Engineering an antibody Fv against a KTSC domain-containing protein

The target is a KTSC domain-containing protein from Sphingomonas: MHAHRPVSSLIEHLVYDEAARTLLVTFRAGRRYLYRDVPHATYDALVAAPSVGSYFNAAVRDRFECAPADGRRRYPLDERAA

The starting Fv, with VH and VL each numbered sequentially: VH: EVQLQQSGAELVKPGASVKLSCTASGFTITDYIMHWVKQRPEQGLEWIGRIYLLRGSIKYDPKFQGKATITADTSSNTAYLQLSSLTSEDTAVYYCARGQRMGYWGQGTTLTVSS VL: DIVLTQSQKFMSTSVGDRVSVTCKASQNVQGMLAWYQQKPGQSPKALIYSDNVRHSGVPDRFTGSGSGTDFTLTISNVQSEDLAEYFCQQSLSYPWTFGGGTKLEIK

The predicted pose of the binder on its target:
Amino acid sequence: MHAHRPVSSLIEHLVYDEAARTLLVTFRAGRRYLYRDVPHATYDALVAAPSVGSYFNAAVRDRFECAPADGRRRYPLDERAA
Amino acid sequence: EVQLQQSGAELVKPGASVKLSCTASGFTITDYIMHWVKQRPEQGLEWIGRIYLLRGSIKYDPKFQGKATITADTSSNTAYLQLSSLTSEDTAVYYCARGQRMGYWGQGTTLTVSS
Amino acid sequence: DIVLTQSQKFMSTSVGDRVSVTCKASQNVQGMLAWYQQKPGQSPKALIYSDNVRHSGVPDRFTGSGSGTDFTLTISNVQSEDLAEYFCQQSLSYPWTFGGGTKLEIK
Repeated sequence: MHAHRPVSSLIEHLVYDEAARTLLVTFRAGRRYLYRDVPHATYDALVAAPSVGSYFNAAVRDRFECAPADGRRRYPLDERAA
Repeated sequence: EVQLQQSGAELVKPGASVKLSCTASGFTITDYIMHWVKQRPEQGLEWIGRIYLLRGSIKYDPKFQGKATITADTSSNTAYLQLSSLTSEDTAVYYCARGQRMGYWGQGTTLTVSS
Repeated sequence: DIVLTQSQKFMSTSVGDRVSVTCKASQNVQGMLAWYQQKPGQSPKALIYSDNVRHSGVPDRFTGSGSGTDFTLTISNVQSEDLAEYFCQQSLSYPWTFGGGTKLEIK
């Protein structure tokens, strides 16, 4: 488990689970999304980026499937719903 | 920049098969979800399915299971949609689109199924 | 399947006006609602994602609002180039689905 709170107008909190290869993103608007199959190297590049928000939009947001996460109706991880 | 170039219009007879292509430039198709969408004037937009090469996963709307086959060729950076047992209901414009937000679309391929 | 209903198939407006296109989902889409614009003879163009976030390059006169099951695309200060069909779309669950579309005409 790796956690990061970037200086970003878009992203409040990142939690990366390297065993599951999942990235949990908490946005400043309050919504949380779980991104699947995210390589560890992608997480490392994201937290090291000059602008975490810009890197996320360019390299993460559209590359990986996502689902709503905790704090809202939890999106099931079953294949029918994803 | 990012472009999706689709194959040209097709005129085919009922019962035949057709394979439509969507060639990407400005990105590698293994890195993004690739979608196929059908549009008929009175029926609107219908999501057919998607291929996600990074995860090794293909998903279809059940309505297109058995009708549509989505494949990709990473060496040519091209996604394909094969439609079988064509009927007049398959006459439509077919689009490919890239990504979770479907922010980039091909120009569309018109398929006409006519006897 | 999540059904998206756009109850108005056609709407008329004038340049400079404000118009609202509605979309109702058969179940909560949990922040996964998008809007697309399709001008005559063109491919769909993404306008809004995550209920209310504009894609890059989309004019700020386009605003997404609503949550859960009830959504609105509002076009303020309508321009002649806004003549198009507008679709909502959900990406919460497969199969992904679109609303039936709303054609906007300029008087």

All structures and changes in binding described here are computed predictions, not laboratory measurements.

The VH Tyr32Arg/VL Tyr94Gly mutant is predicted to bind the target worse than the starting design. VH Tyr32 rests against target Asp62 and Arg63, whereas arginine keeps only the Arg63 contact and brings two positive charges together. Glycine at VL 94 gives up a hydrogen bond to target Glu65. Either change could be responsible, and the starting design remains the running best.

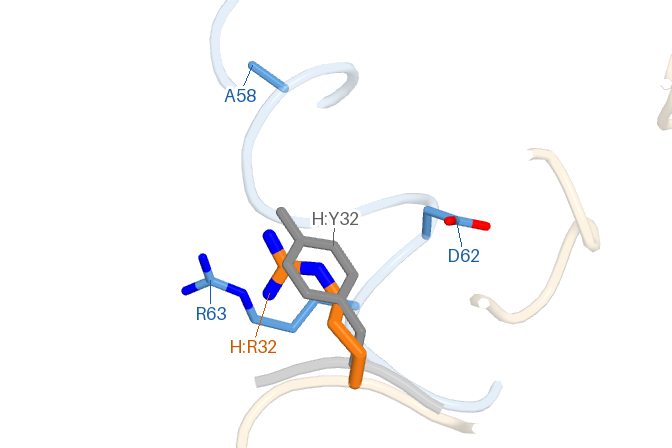
VH Tyr32Arg near target Ala58, Asp62 and Arg63, with the old side chain gray, the new one orange and target residues blue. Dashes in these pictures mark polar contacts in a single prediction; the text follows the consensus of the predictions, so the two can differ.

The binder with VL Asp51Met is expected to bind less avidly than the running best. The aspartate forms a salt bridge with target Arg31, while neutral methionine finds no lasting partner. Backbone hydrogen bonds from VL Gly31 to target Tyr33 and from VL Ser50 to target Arg31 also disappear, suggesting that the charge pair steadies its surroundings.

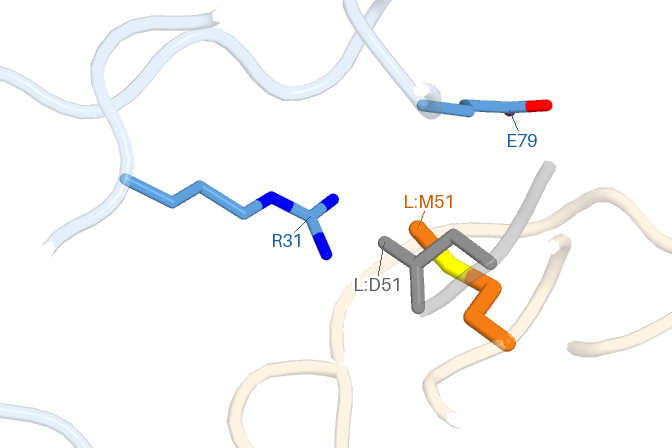
VL Asp51Met with target Arg31 and Glu79.

For VH Tyr52Phe/Gln100Met, the model gives essentially unaltered binding. Without its hydroxyl, VH 52 loses a hydrogen bond to the backbone of target Arg63. Methionine at VH 100 preserves the main-chain bond to target Asp62 and lies against Asp62, Phe64 and Glu65 instead of Cys66. Gains and losses may cancel, and neither mutation is kept.

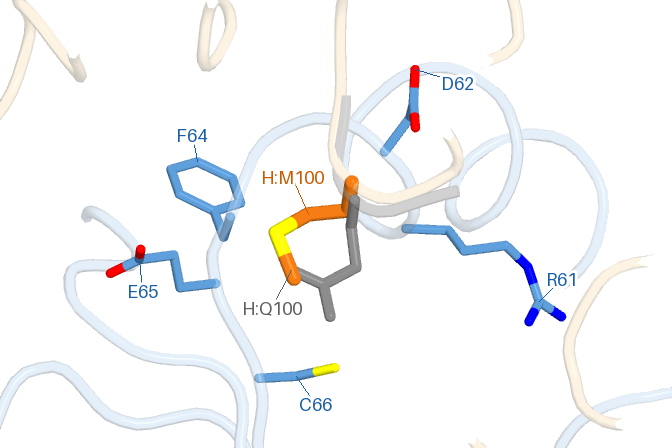
VH Gln100Met with target Asp62, Phe64, Glu65 and Cys66.

With VH Gly99Asn/VL Leu92Ala, binding is expected to decrease relative to the running best. Alanine loses the leucine's contact with target Pro68, and asparagine merely grazes target Glu65, much as glycine grazed Asp62. The whole Fv also sits differently, so the loss cannot be assigned to either site.

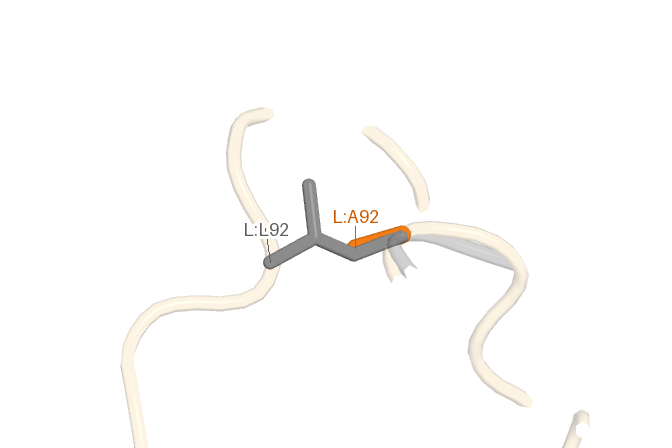
VL Leu92Ala, with the earlier binder superimposed on the mutant's pose.

The VL Tyr49Lys mutant is predicted to bind far less tightly than the running best. This framework tyrosine leans on target Arg61, and lysine would replace its ring with a positive charge beside another. Repulsion is plausible, but the mutant cannot be placed reliably on the target, so its contacts are unknown.

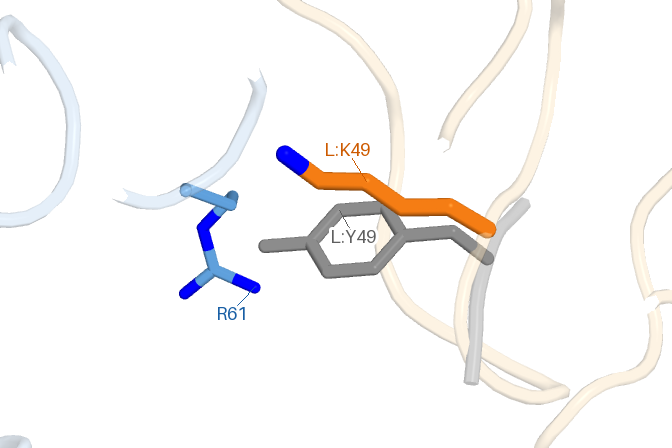
VL Tyr49Lys with target Arg61.

VH Leu54Phe leaves the binder neither more nor less potent in the model. This CDR-H2 leucine touches target Phe64, and the larger ring also reaches target Asp37 and Pro39. The added surface brings no evident benefit, so leucine stays.

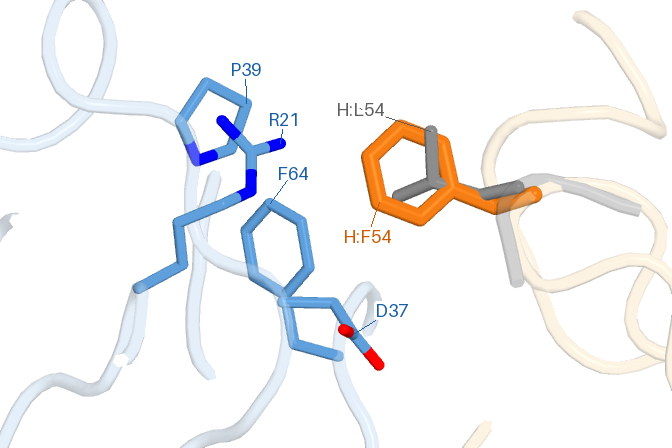
VH Leu54Phe with target Arg21, Asp37, Pro39 and Phe64.

The VL Gly31Thr mutant binds the target better, according to the prediction. Glycine in CDR-L1 offers only a backbone hydrogen bond to target Tyr33. Threonine also bonds to Tyr33 and adds packing against target Arg31, while neighboring VL Met32 gains contact with target Cys66. A small polar side chain seems to fill useful space here, and this mutant becomes the running best.

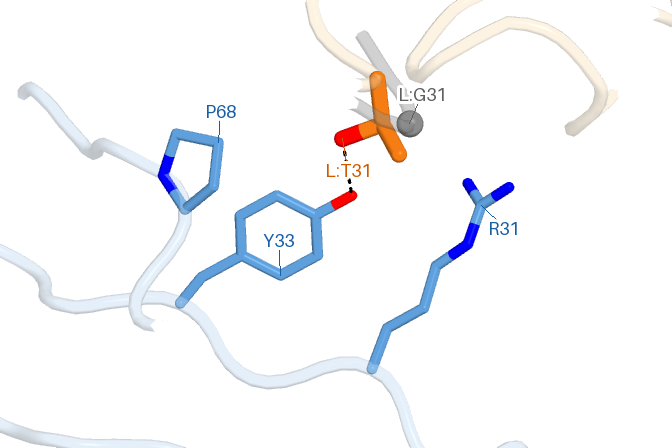
VL Gly31Thr with target Arg31, Tyr33 and Pro68.

The binder with VH Tyr52Phe/Gln100Trp is expected to bind far less avidly than the running best. Phenylalanine again forfeits the bond to target Arg63. Tryptophan retains the backbone bonds to target Asp62, but packs only against Glu65, where glutamine also met Asp62 and Cys66. VH Ile33, VH Leu54 and VL Tyr94 lose contacts with target Phe64 or Glu65 as well. Since Tyr52Phe was tolerated alongside methionine, the bulky indole is the likelier cause, although it is not tested alone.

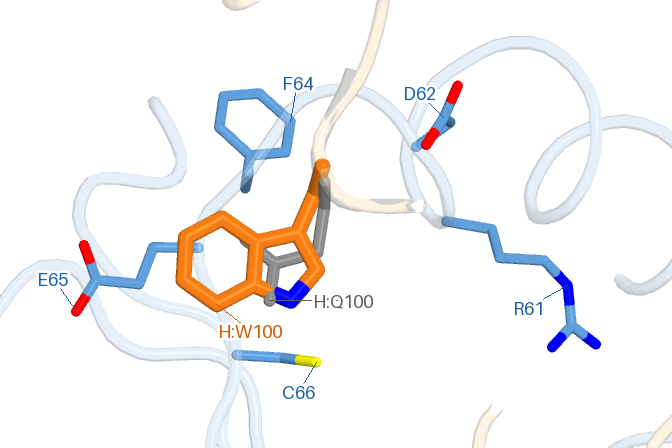
VH Gln100Trp with target Asp62, Phe64, Glu65 and Cys66.

For VL Tyr49Arg, the model indicates impaired binding. The tyrosine's packing against target Arg61 gives way to a close approach of like charges, and VH Arg98 loses a salt bridge to target Asp62. Both basic replacements at VL 49 thus fare poorly, consistent with repulsion by target Arg61.

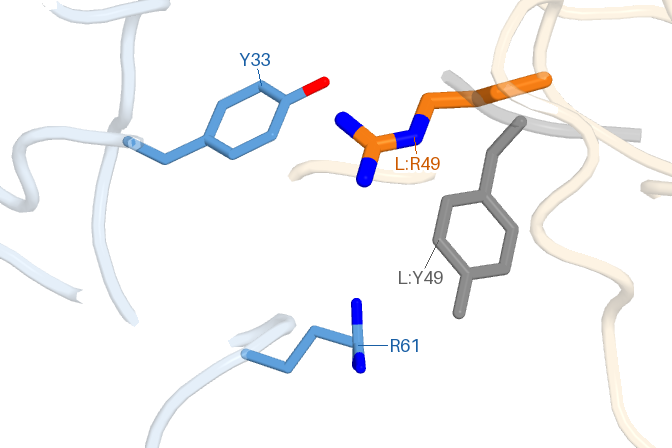
VL Tyr49Arg with target Tyr33 and Arg61.

Once VH Arg55Gly/VL Thr31Asp is introduced, binding is expected to increase relative to the running best. The aspartate makes a salt bridge with target Arg31 while keeping a hydrogen bond to Tyr33. Glycine surrenders the arginine's salt bridges to target Asp37 and Glu65, but VH Tyr52 now bonds to target Asp37 and the Arg36 backbone in place of the Arg63 backbone. Removing the long side chain may let the tyrosine settle more favorably, though this pair alone cannot apportion the credit. Both mutations are carried forward.

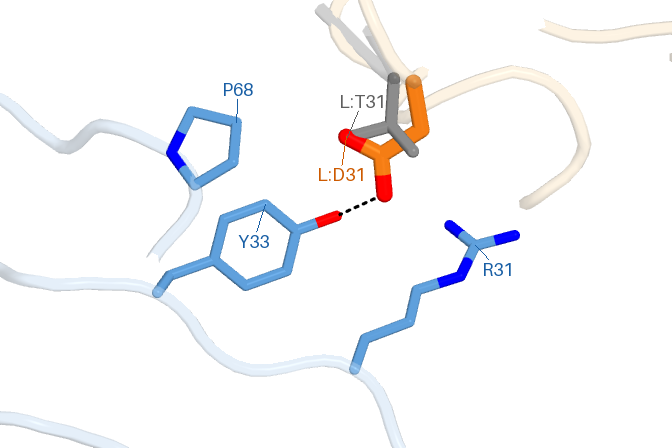
VL Thr31Asp with target Arg31, Tyr33 and Pro68.

The VH Gly99Leu mutant is computed to bind much less tightly than the running best. This CDR-H3 glycine only brushes target Asp62, yet with leucine no dependable complex emerges. Direct contacts do not explain the result; the loop may need glycine's small size or backbone freedom.

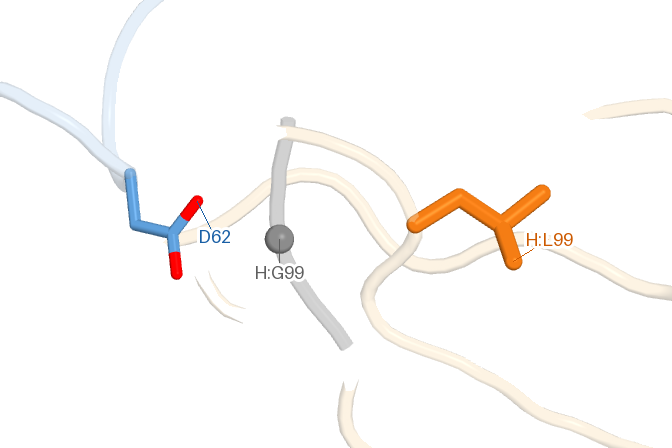
VH Gly99Leu superimposed on the earlier design's pose, with target Asp62.

VH Ile33Phe is predicted to make the binder less potent. Isoleucine in CDR-H1 sits against target Glu65, and phenylalanine adds contact with Phe64. However, VH Tyr52 abandons target Arg36 and Asp37 and returns to the Arg63 backbone. The ring appears to win its extra contact at the tyrosine's expense.

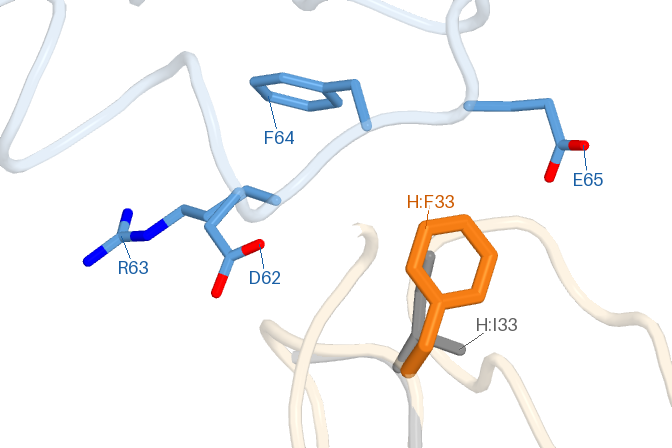
VH Ile33Phe with target Asp62 through Glu65, the earlier binder superimposed on the mutant's pose.

The VH Ile33Val mutant binds far worse in the model. Shorter by one carbon, valine scarcely reaches target Arg63 and Glu65, and VL Tyr94 also stops packing against Glu65. With both a larger and a smaller residue disfavored, VH 33 seems to require a close steric fit.

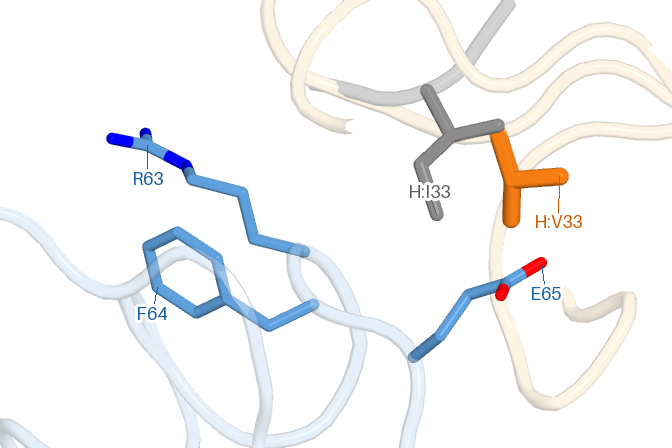
VH Ile33Val with target Arg63, Phe64 and Glu65.

The binder with VL Asp31Thr is expected to bind about as avidly as the running best. Threonine exchanges the salt bridge to target Arg31 for packing and keeps the hydrogen bond to Tyr33. This reversion leaves VH Gly55 in place, which implies that VH Arg55Gly supplied most of the pair's earlier gain. The running best retains aspartate.

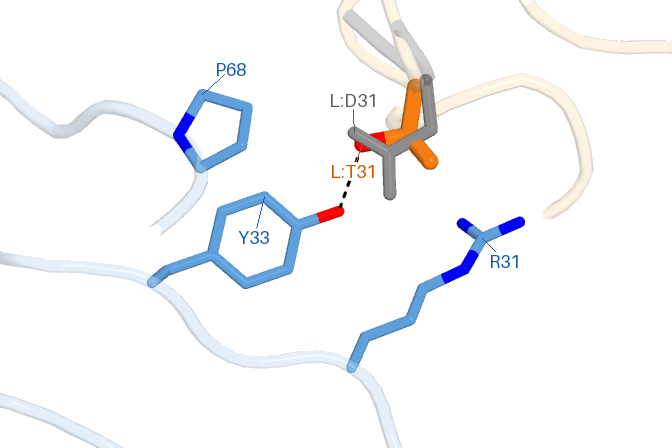
VL Asp31Thr with target Arg31, Tyr33 and Pro68.

For VL Leu92Ala alone, the model shows impaired binding. The CDR-L3 leucine lies against target Pro68, which alanine hardly reaches, and VL Asp31 loses its hold on target Tyr33. The proline ring probably needs a nonpolar partner long enough to meet it.

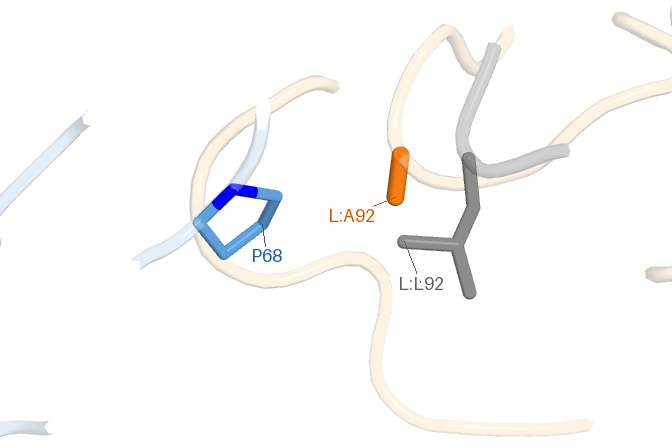
VL Leu92Ala with target Pro68.

With VH Gly99Asn alone, binding is expected to fall sharply relative to the running best. As with leucine, the mutant has no trustworthy placement, although glycine itself makes little contact. A polar and a nonpolar replacement behave alike, pointing to a constraint of space or loop shape.

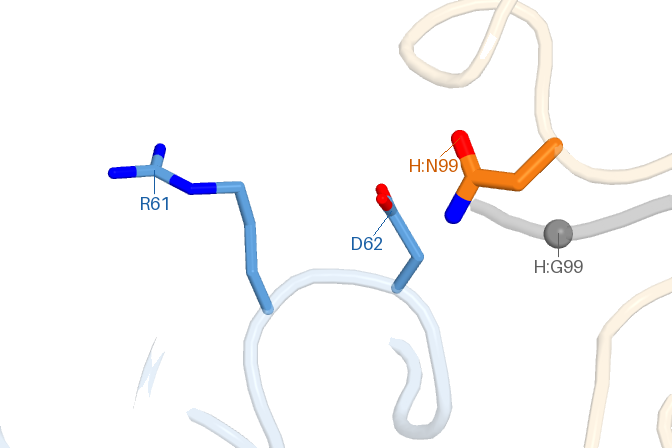
VH Gly99Asn with target Arg61 and Asp62.

The VH Arg101Lys mutant is predicted to bind more tightly than the running best. The CDR-H3 arginine forms a salt bridge with target Asp62 but also presses against positively charged Arg61. Lysine sheds both interactions while keeping the packing and backbone hydrogen bond to Asp62, and VH Arg98 regains its own bridge to that aspartate. That bridge also returned in mutants that brought no improvement, so relief of repulsion is the likelier explanation. The mutation is kept.

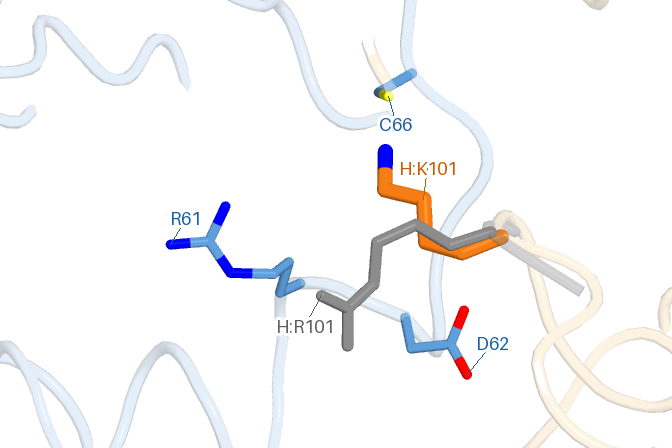
VH Arg101Lys with target Arg61, Asp62 and Cys66.

The best design overall carries VH Arg55Gly/Arg101Lys and VL Gly31Asp, and is predicted to bind far better than the start, in a confidently modelled complex: VH: EVQLQQSGAELVKPGASVKLSCTASGFTITDYIMHWVKQRPEQGLEWIGRIYLLGGSIKYDPKFQGKATITADTSSNTAYLQLSSLTSEDTAVYYCARGQKMGYWGQGTTLTVSS VL: DIVLTQSQKFMSTSVGDRVSVTCKASQNVQDMLAWYQQKPGQSPKALIYSDNVRHSGVPDRFTGSGSGTDFTLTISNVQSEDLAEYFCQQSLSYPWTFGGGTKLEIK

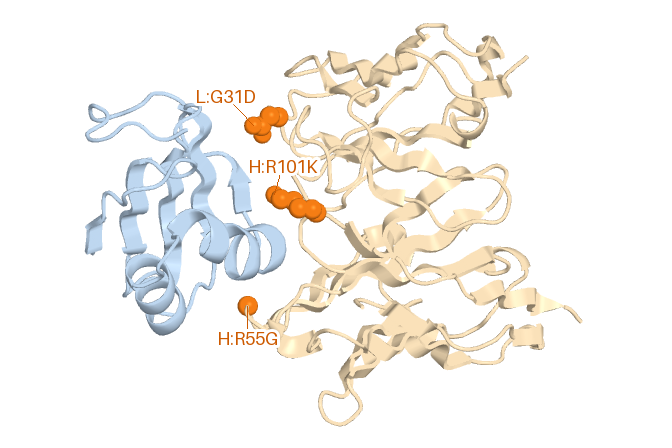
The final complex, with the target pale blue, the binder pale orange and side chains that differ from the start as orange spheres.

The predictions favor a binder whose VH grips the target from Asp62 to Cys66 with complementary charges: VH Arg98 meets Asp62, VH Asp31 meets Arg63, and VH Arg50 meets Glu65. VH Tyr32 and VL Tyr94 support this patch, and VH 33 is best served by isoleucine. In CDR-H3, the preference is for glycine at 99, a flexible residue such as glutamine at 100, and lysine over arginine at 101. In CDR-H2, glycine at 55 appears to let VH Tyr52 reach target Arg36 and Asp37.

On the VL side, the predictions favor threonine or aspartate at 31 facing target Arg31 and Tyr33, aspartate over methionine at 51, tyrosine over a basic residue at 49, and leucine at 92 against target Pro68. They disfavor positive charge close to target Arg61, a side chain at VH 99, resizing VH Ile33, shortening VL Leu92 and, probably, a bulky ring at VH 100. Added contact alone does not ensure better predicted binding, and even a salt bridge can be worth giving up.